# Designing a nanobody against a Paenibacillus acetyltransferase

A glutamate on a β-strand marks this site on a GCN5 family acetyltransferase from Paenibacillus, with an acidic loop and the end of a helix nearby. The binder is a 126-residue nanobody. All structures and binding effects described here are inferred by computation, and none has been measured.

Target sequence: MTNLIVHEVADLNAADLTEILRESTEEGHRHINRLLREYITGTNRFDQESEALFACRMDHRLIGICGLNRDPYAEANIGRVRRLYVLKEFRGHGVGRRLVEAVIHMASSHYSKLVLKTDNPQASEFYKRLGFREISNNGLVTHELQF

Starting nanobody: QVQLQESGGGLVQAGGSLTLSCAVSGLISSVKATGWFRQAPGKEREFVAAIREFTGAAYYTDSVKGRFTISRDNAKNTVFLQMNSLKPEDTAVYYCAAARTGSRRRFANPDGYDYWGQGTQVTVSS

The two are predicted to dock like this:
Amino acid sequence: MTNLIVHEVADLNAADLTEILRESTEEGHRHINRLLREYITGTNRFDQESEALFACRMDHRLIGICGLNRDPYAEANIGRVRRLYVLKEFRGHGVGRRLVEAVIHMASSHYSKLVLKTDNPQASEFYKRLGFREISNNGLVTHELQF
Amino acid sequence: QVQLQESGGGLVQAGGSLTLSCAVSGLISSVKATGWFRQAPGKEREFVAAIREFTGAAYYTDSVKGRFTISRDNAKNTVFLQMNSLKPEDTAVYYCAAARTGSRRRFANPDGYDYWGQGTQVTVSS
């Protein structure tokens, strides 16, 4: 498990996403389908200076993704964690942590705060271990990390 | 300001390889992306490749994908363009350029680059 590579995606290949899209859909998640649709149509390609889409690969196989957008619901100095997914086979091996750490590192250089929304208690505990704090607010944000 | 100096150009046979270097000096911290452009006689300057400083992500024009590799040596403030499987149509003056923005929307557009080198000639003979 030491051959995991986290890098920014330069140009998202829909074929690379096939496995993640299928698995996430089978688990009832829709955010990966939304990622692909928004990427293909050009409405969100993670391509501004403050944005990036990160992938984790093992031997060229895309096993996890996570993105950083400027928060579309807030002022320009707030970033949002987007589209985290890790293949089931690779969960519990630090893939999600490494992806979100890449997002945090980039966000710390561009934003005063990083936010996200999750209803999943396990995801909530995962983000809290990474330094996020759970908050009660307007239904668009459940967790934040101040820089 | 930022200064860019290309090197490594020359004459090479078709199918051969060549490595271009771009040495970056001056206010290096202001550089958020470095790109390579090329211009053949009588043609417009065209995008070849770019590398994003913060993430190291590399971007290529379609005609060079799989043949060219852009990379960066952090210790030397130097950006490289490794050119393999060269073709006569790759013949051009190659320019290094630096941008103060990391936005990918501008990487293929020469207007997105604030600093330019003098160019180095690459000639690919058949």

Numbering is sequential along each chain and follows no antibody scheme. In the starting model, the binder's CDR2 meets the target's strand glutamate, E8, and its helix residues H105, M106 and S109. CDR3 lies along the target loop containing D47, Q48 and E49. All mutations are in the binder, and each mutant is built from and compared with the incumbent, the best design so far.

## 1. F54Q, Y59F and R106K

What happens when F54Q and Y59F in CDR2 are combined with R106K in CDR3?

Result: Predicted affinity rises, and the mutant becomes the incumbent. Binder F54 rests against target H105, M106 and S109. Its replacement, glutamine, stays against M106 and hydrogen-bonds to S109 and H110, so an amide may suit this partly polar helix end.

Y59F keeps the ring against target A10 but removes the hydroxyl that bonds to E8. Position 106 of the binder has no lasting contact before or after, and binder R52 loses its bond to the target's Q48 backbone. Glutamine is a plausible source of the gain, but this comparison cannot separate the mutations.

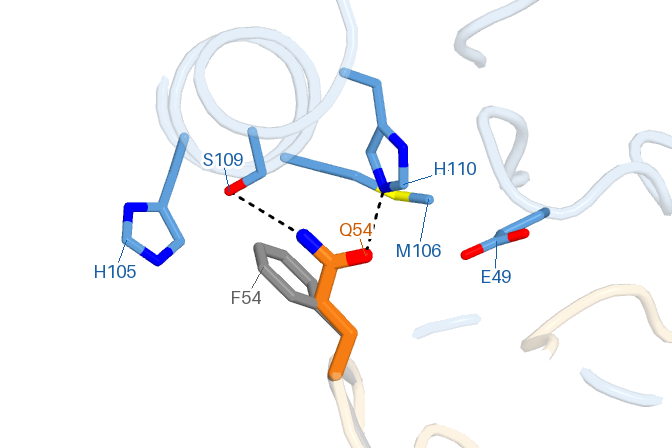
F54Q near target H105, M106, S109 and H110, with the old side chain in gray, the new one in orange and target residues in blue. These views use one predicted model apiece and draw its polar contacts as dashes; the text follows the consensus of the predictions, so the two can differ.

## 2. R52K

Can lysine stand in for arginine at position 52 of CDR2?

Result: The mutant underperforms in silico, so R52 stays. Arginine lies against target E8, forms a salt bridge with it and hydrogen-bonds to the backbone of target E49 and E51. Lysine keeps all of this except the bond to E49. Charge alone seems insufficient: arginine's broad guanidinium group can donate hydrogen bonds in several directions, probably linking strand and loop better than lysine's compact amine.

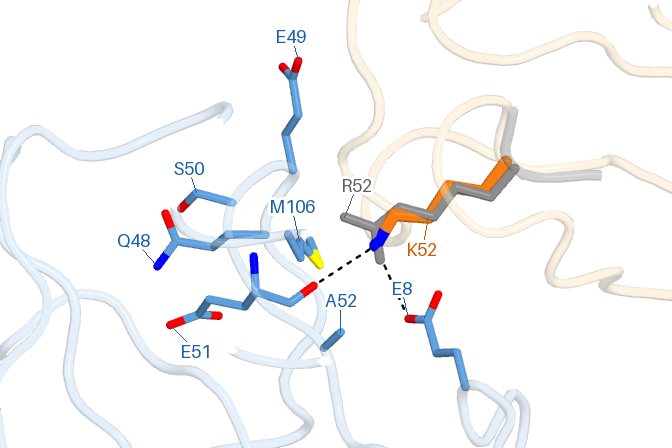
R52K beside target E8 and the stretch from Q48 to A52.

## 3. F59Y

How does the design respond when F59Y restores the original tyrosine in CDR2?

Result: The mutation is predicted to be neutral, and the incumbent keeps F59. Both rings sit against target A10, and tyrosine regains its hydrogen bond to target E8. That bond may only repay the cost of taking the hydroxyl out of water. The tie also suggests that Y59F contributes little to the gain in mutant 1.

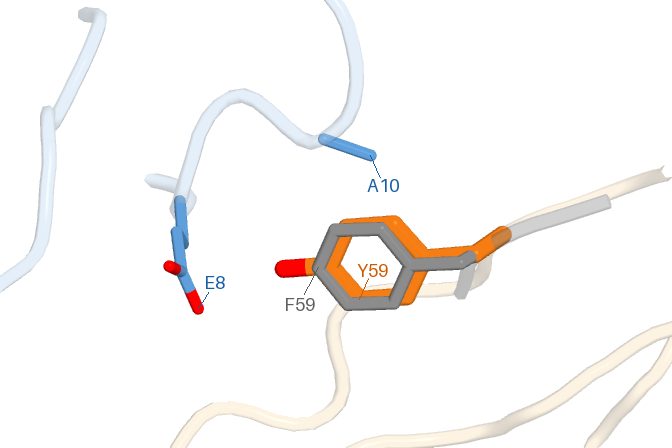
F59Y with target E8 and A10.

## 4. S30R

What does S30R, a new positive charge in CDR1, do?

Result: The modelled interaction is essentially unchanged, and S30 remains. Neither serine nor arginine makes steady contact with the target. The site is acidic, but this charge is probably too far away to matter.

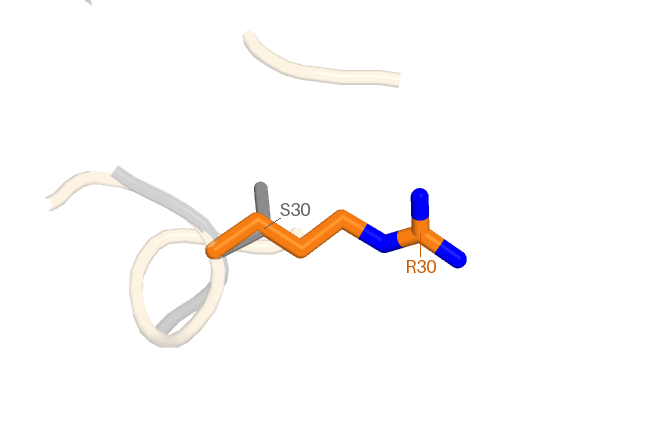
S30R, with no target residue near enough to be drawn.

## 5. R105S

What follows from R105S, which removes a positive charge from CDR3?

Result: Predicted affinity holds about level, so the incumbent stands. Binder R105 lies against target D47 and Q48 and forms a salt bridge with D47. Serine only grazes them, while binder S103 picks up contact with Q48. That contact may compensate, or the salt bridge may be worth little, as is common where water competes for both charges.

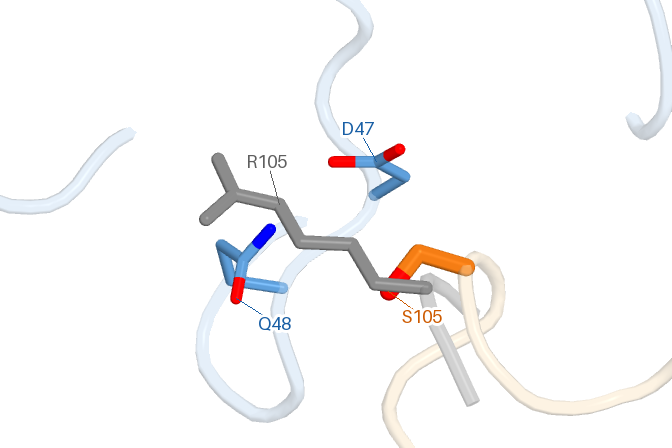
R105S next to target D47 and Q48.

## 6. R52T

How does the small, uncharged threonine of R52T fare in CDR2?

Result: This mutation is predicted to be strongly deleterious and is discarded. The mutant cannot be placed reliably on the target, so its contacts are unknown. Threonine has neither the charge to pair with target E8 nor arginine's reach toward the E49 and E51 backbone. Together with the milder loss from lysine, this suggests that both length and charge matter.

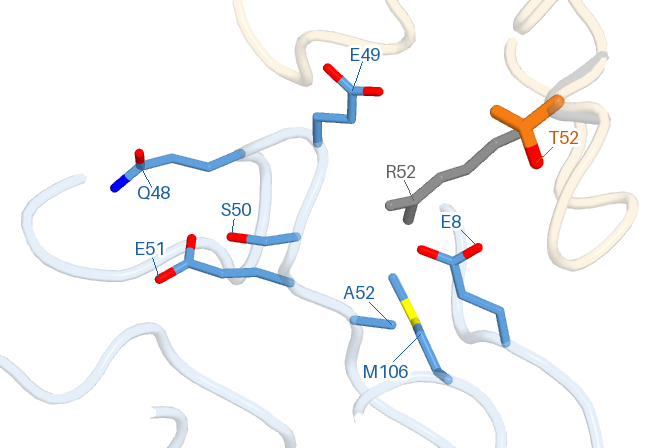
R52T laid onto the incumbent's pose, near target E8, E49 and E51.

## 7. I28T and T101K

What is the joint effect of I28T in CDR1 and T101K in CDR3?

Result: The pair outperforms the incumbent in silico, and both mutations are carried forward. Binder position 28 has no steady contact in either form. T101 hydrogen-bonds to target E49, whereas K101 only brushes it, so a new salt bridge is not the explanation.

The pose shifts as well. Binder R52 now touches target M106, binder F59 touches target D47, and binder Q54 exchanges its bonds to target S109 and H110 for a bond to H105. Binder R104 lets go of the target's A10 backbone. The new seating, or lysine's general attraction to the acidic loop, may help, but neither mutation can be credited alone.

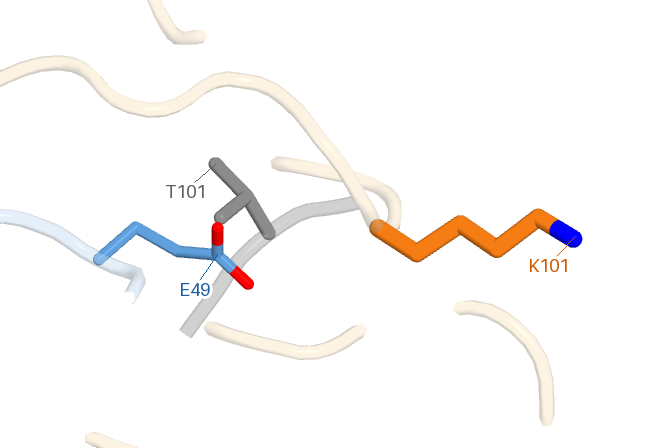
T101K near target E49, with the old binder laid onto the new pose.

## 8. E53W

What does a bulky tryptophan do in CDR2, as E53W?

Result: It is expected neither to help nor to hurt, and E53 is retained. Although it neighbors binder R52, position 53 does not engage the target with either side chain. Added hydrophobic surface presumably offers little without something to cover.

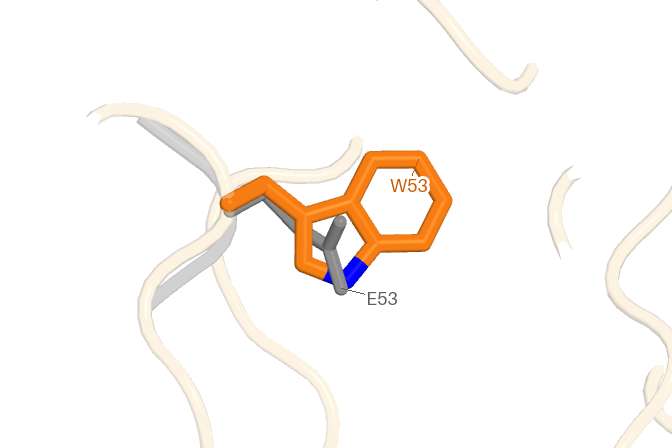
E53W, with no target residue within drawing range.

## 9. T55D, A58V and F107Y

How do T55D and A58V in CDR2 fare alongside F107Y in CDR3?

Result: Predicted affinity falls sharply, and the incumbent is unchanged. No dependable binding arrangement emerges, so only the old contacts offer clues. Binder T55 touches and hydrogen-bonds to target E8, and aspartate would put a negative charge beside that carboxylate. Binder A58 scarcely meets target A10. Binder F107 lies against target D47, Q48 and E49, with a backbone bond to D47, and an added hydroxyl might crowd this loop. Charge repulsion is a reasonable suspect, but any of the mutations could contribute.

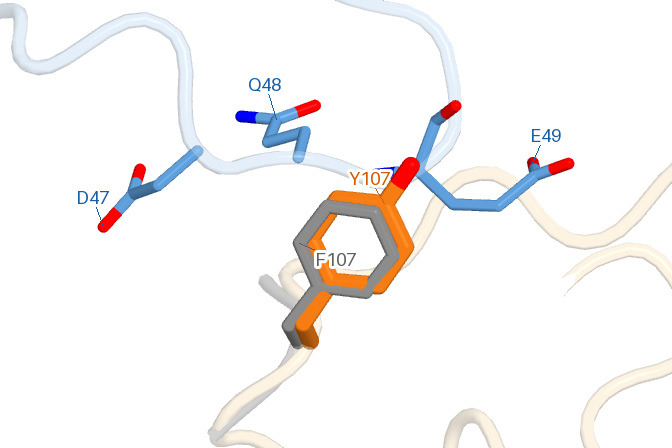
F107Y laid onto the incumbent's pose, beside target D47, Q48 and E49.

## 10. R52N and F107Y

What if F107Y in CDR3 is instead paired with R52N in CDR2?

Result: The combination is expected to hurt badly and is not kept. Again the model finds no trustworthy placement. Asparagine can form hydrogen bonds, but it is short and neutral, a poor substitute for an arginine that reaches target E8, M106 and the loop backbone. Since R52T alone causes a similar setback, losing arginine may be explanation enough. F107Y appears in both this mutant and the previous one, but its own effect is unresolved.

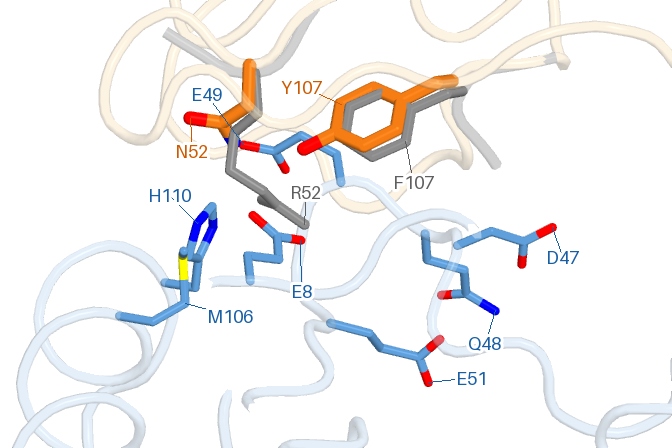
R52N and F107Y laid onto the incumbent's pose, with target E8, D47, Q48, E49, E51 and M106.

## 11. A99I

What comes of A99I, which enlarges a side chain early in CDR3?

Result: The modelled interaction gets stronger, and this mutant is the new incumbent. Alanine makes no steady contact, while isoleucine reaches target E49. Glutamate has a hydrocarbon stem beneath its charged tip, which a nonpolar side chain can lean on.

Other contacts rearrange. Binder S103 gains a backbone-to-backbone bond with target S50, and binder R104 settles against S50 while losing its packing with target A76. Binder F59 and F107 stop packing against target D47. The gain belongs to A99I and may reflect both the direct contact and a reseated CDR3.

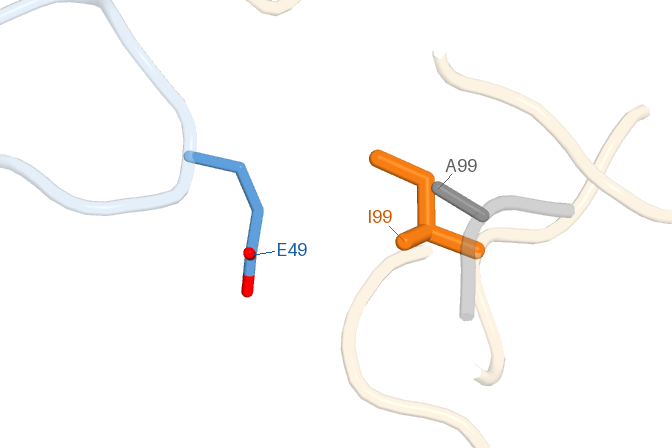
A99I beside target E49.

## 12. A57T

How does the modest enlargement A57T in CDR2 affect the design?

Result: A large drop in predicted affinity leaves A57 in place. Alanine's methyl group sits against target E8, and the threonine mutant has no reliable modelled pose. A branched side chain may not fit where binder R52 and T55 already gather around E8, though no clash can be confirmed.

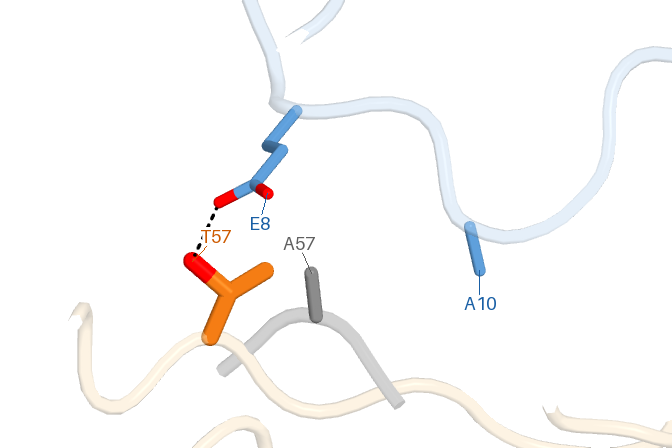
A57T near target E8 and A10.

## 13. F107L

Can leucine replace the aromatic ring in CDR3, as F107L?

Result: The modelled interaction gets weaker, so F107 stays. Leucine preserves the backbone bond to target D47 and the contact with E49, but loses Q48. Binder S103 also loses its backbone bond to target S50. New contacts of binder K32, Q54 and T55, with target S109, H105 and F54 respectively, do not make up the difference. The flat ring probably covers the loop better than leucine can.

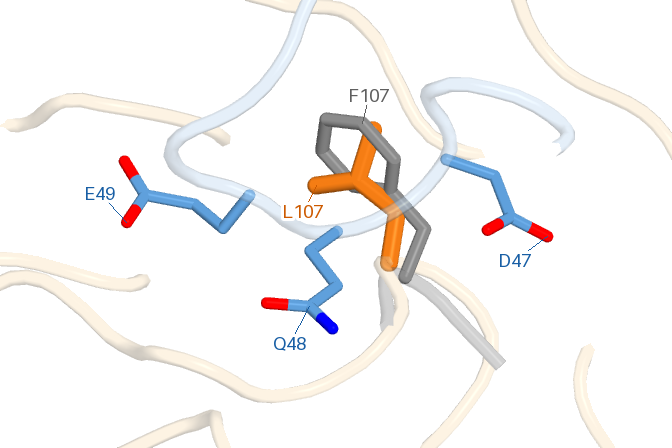
F107L with target D47, Q48 and E49.

## 14. S103H and F107L

What happens when S103H accompanies F107L in CDR3?

Result: This pair is predicted to be deleterious, and neither mutation is adopted. Leucine again misses target Q48. Histidine retains serine's backbone hydrogen bond to target E49 but lacks the bond to S50. Binder K32, Q54 and T55 gain contacts with target H110, H105 and F54 respectively. Because F107L alone also underperforms and loses the S50 bond, histidine cannot be blamed, though it offers no evident rescue.

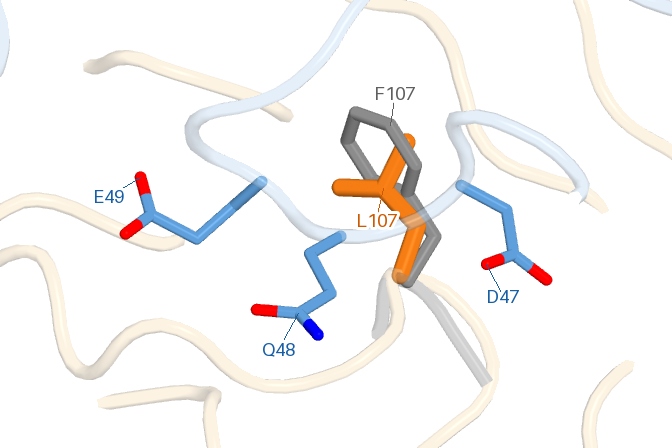
F107L in the double mutant, next to target D47, Q48 and E49.

## 15. A57K

What does a long, positively charged side chain do in CDR2, as A57K?

Result: The mutant underperforms by a wide margin in silico, and alanine remains. Lysine keeps contact with target E8 and adds a salt bridge to it, but the pose shifts. Binder R52 no longer packs against E8, binder F59 leaves target A10, and framework K65 loses its salt bridge to target D11. Binder K32 and Q54 gain contacts with target H110 and A102 respectively.

Threonine and lysine differ in charge and shape, yet both are larger than alanine, which points to limited room. An attractive new charge pair can apparently cost more than it brings by displacing its neighbors.

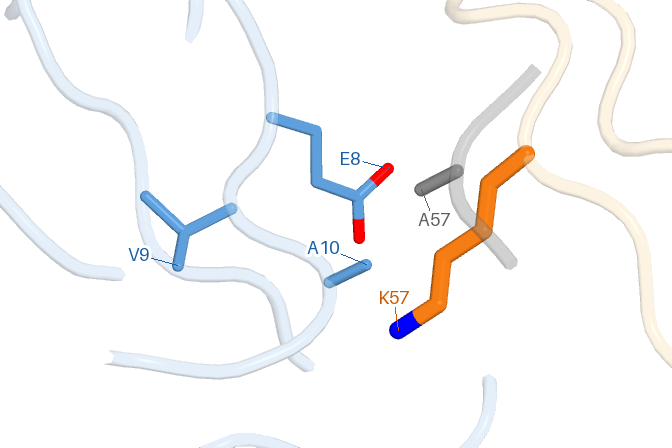
A57K beside target E8, V9 and A10.

## 16. S103N, R104Q and K106Y

What is the combined effect of S103N, R104Q and K106Y in CDR3?

Result: Predicted affinity falls steeply, and the incumbent is retained. Binder S103 bonds through its backbone to target E49 and S50, whereas asparagine has no steady contact. Binder R104 lies against target S50 and Y111 and hydrogen-bonds to the backbone of A76 and H110, but glutamine only skims E49. Binder Y106 keeps lysine's contact with target D47 and adds Q48, and binder F107 regains packing with D47.

The lost hydrogen bonds probably outweigh these additions, and removing two positive charges near an acidic loop may also hurt. The individual effects cannot be separated.

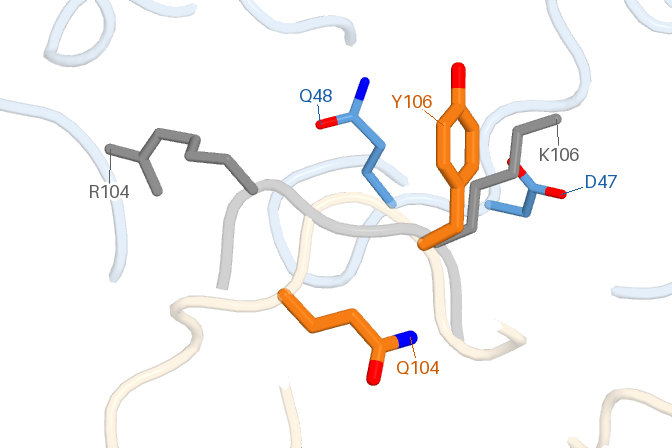
R104Q and K106Y near target D47 and Q48, with the old binder laid onto the new pose.

## The final design

The best design overall is mutant 11, which carries I28T, F54Q, Y59F, A99I, T101K and R106K. It far outperforms the starting nanobody in silico, and its interface is predicted with confidence.

Final nanobody: QVQLQESGGGLVQAGGSLTLSCAVSGLTSSVKATGWFRQAPGKEREFVAAIREQTGAAFYTDSVKGRFTISRDNAKNTVFLQMNSLKPEDTAVYYCAAIRKGSRRKFANPDGYDYWGQGTQVTVSS

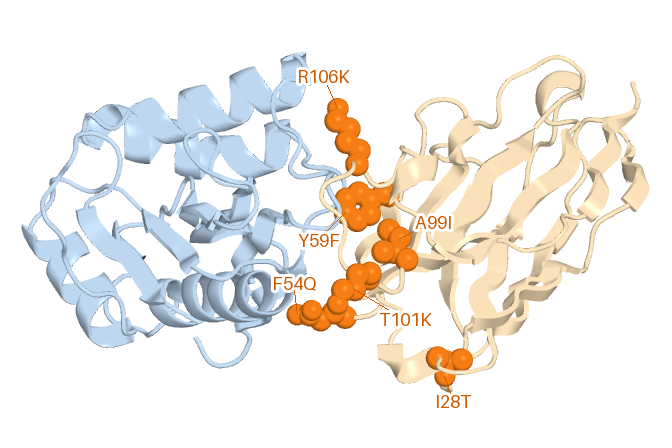
The whole final complex, with the target in pale blue, the binder in pale orange and side chains that differ from the start as orange spheres.

## What this target wants from a binder

Around target E8, the predictions favor arginine at binder position 52, which in the final model forms salt bridges with E8 and E49 and bonds to the loop backbone. They also favor a small alanine at 57. Binder T55 supplies an uncharged hydrogen-bonding partner for E8, and either phenylalanine or tyrosine at 59 covers target A10. Binder Q54 suits the target helix in the models, although it is never tested alone.

Along the target loop from D47 to S50, the predictions favor isoleucine over alanine at binder position 99 and phenylalanine over leucine at 107. The backbone bonds of binder S103 and the long reach of binder R104 appear worth preserving, on evidence from combined mutations.

The models argue against replacing binder R52, enlarging binder A57 and, less certainly, placing an acid at binder position 55. The substitutions tried at binder positions 30, 53 and 105 make little predicted difference. Overall, the predictions favor a close fit around target E8 and hydrogen bonds to the loop backbone over simply adding salt bridges.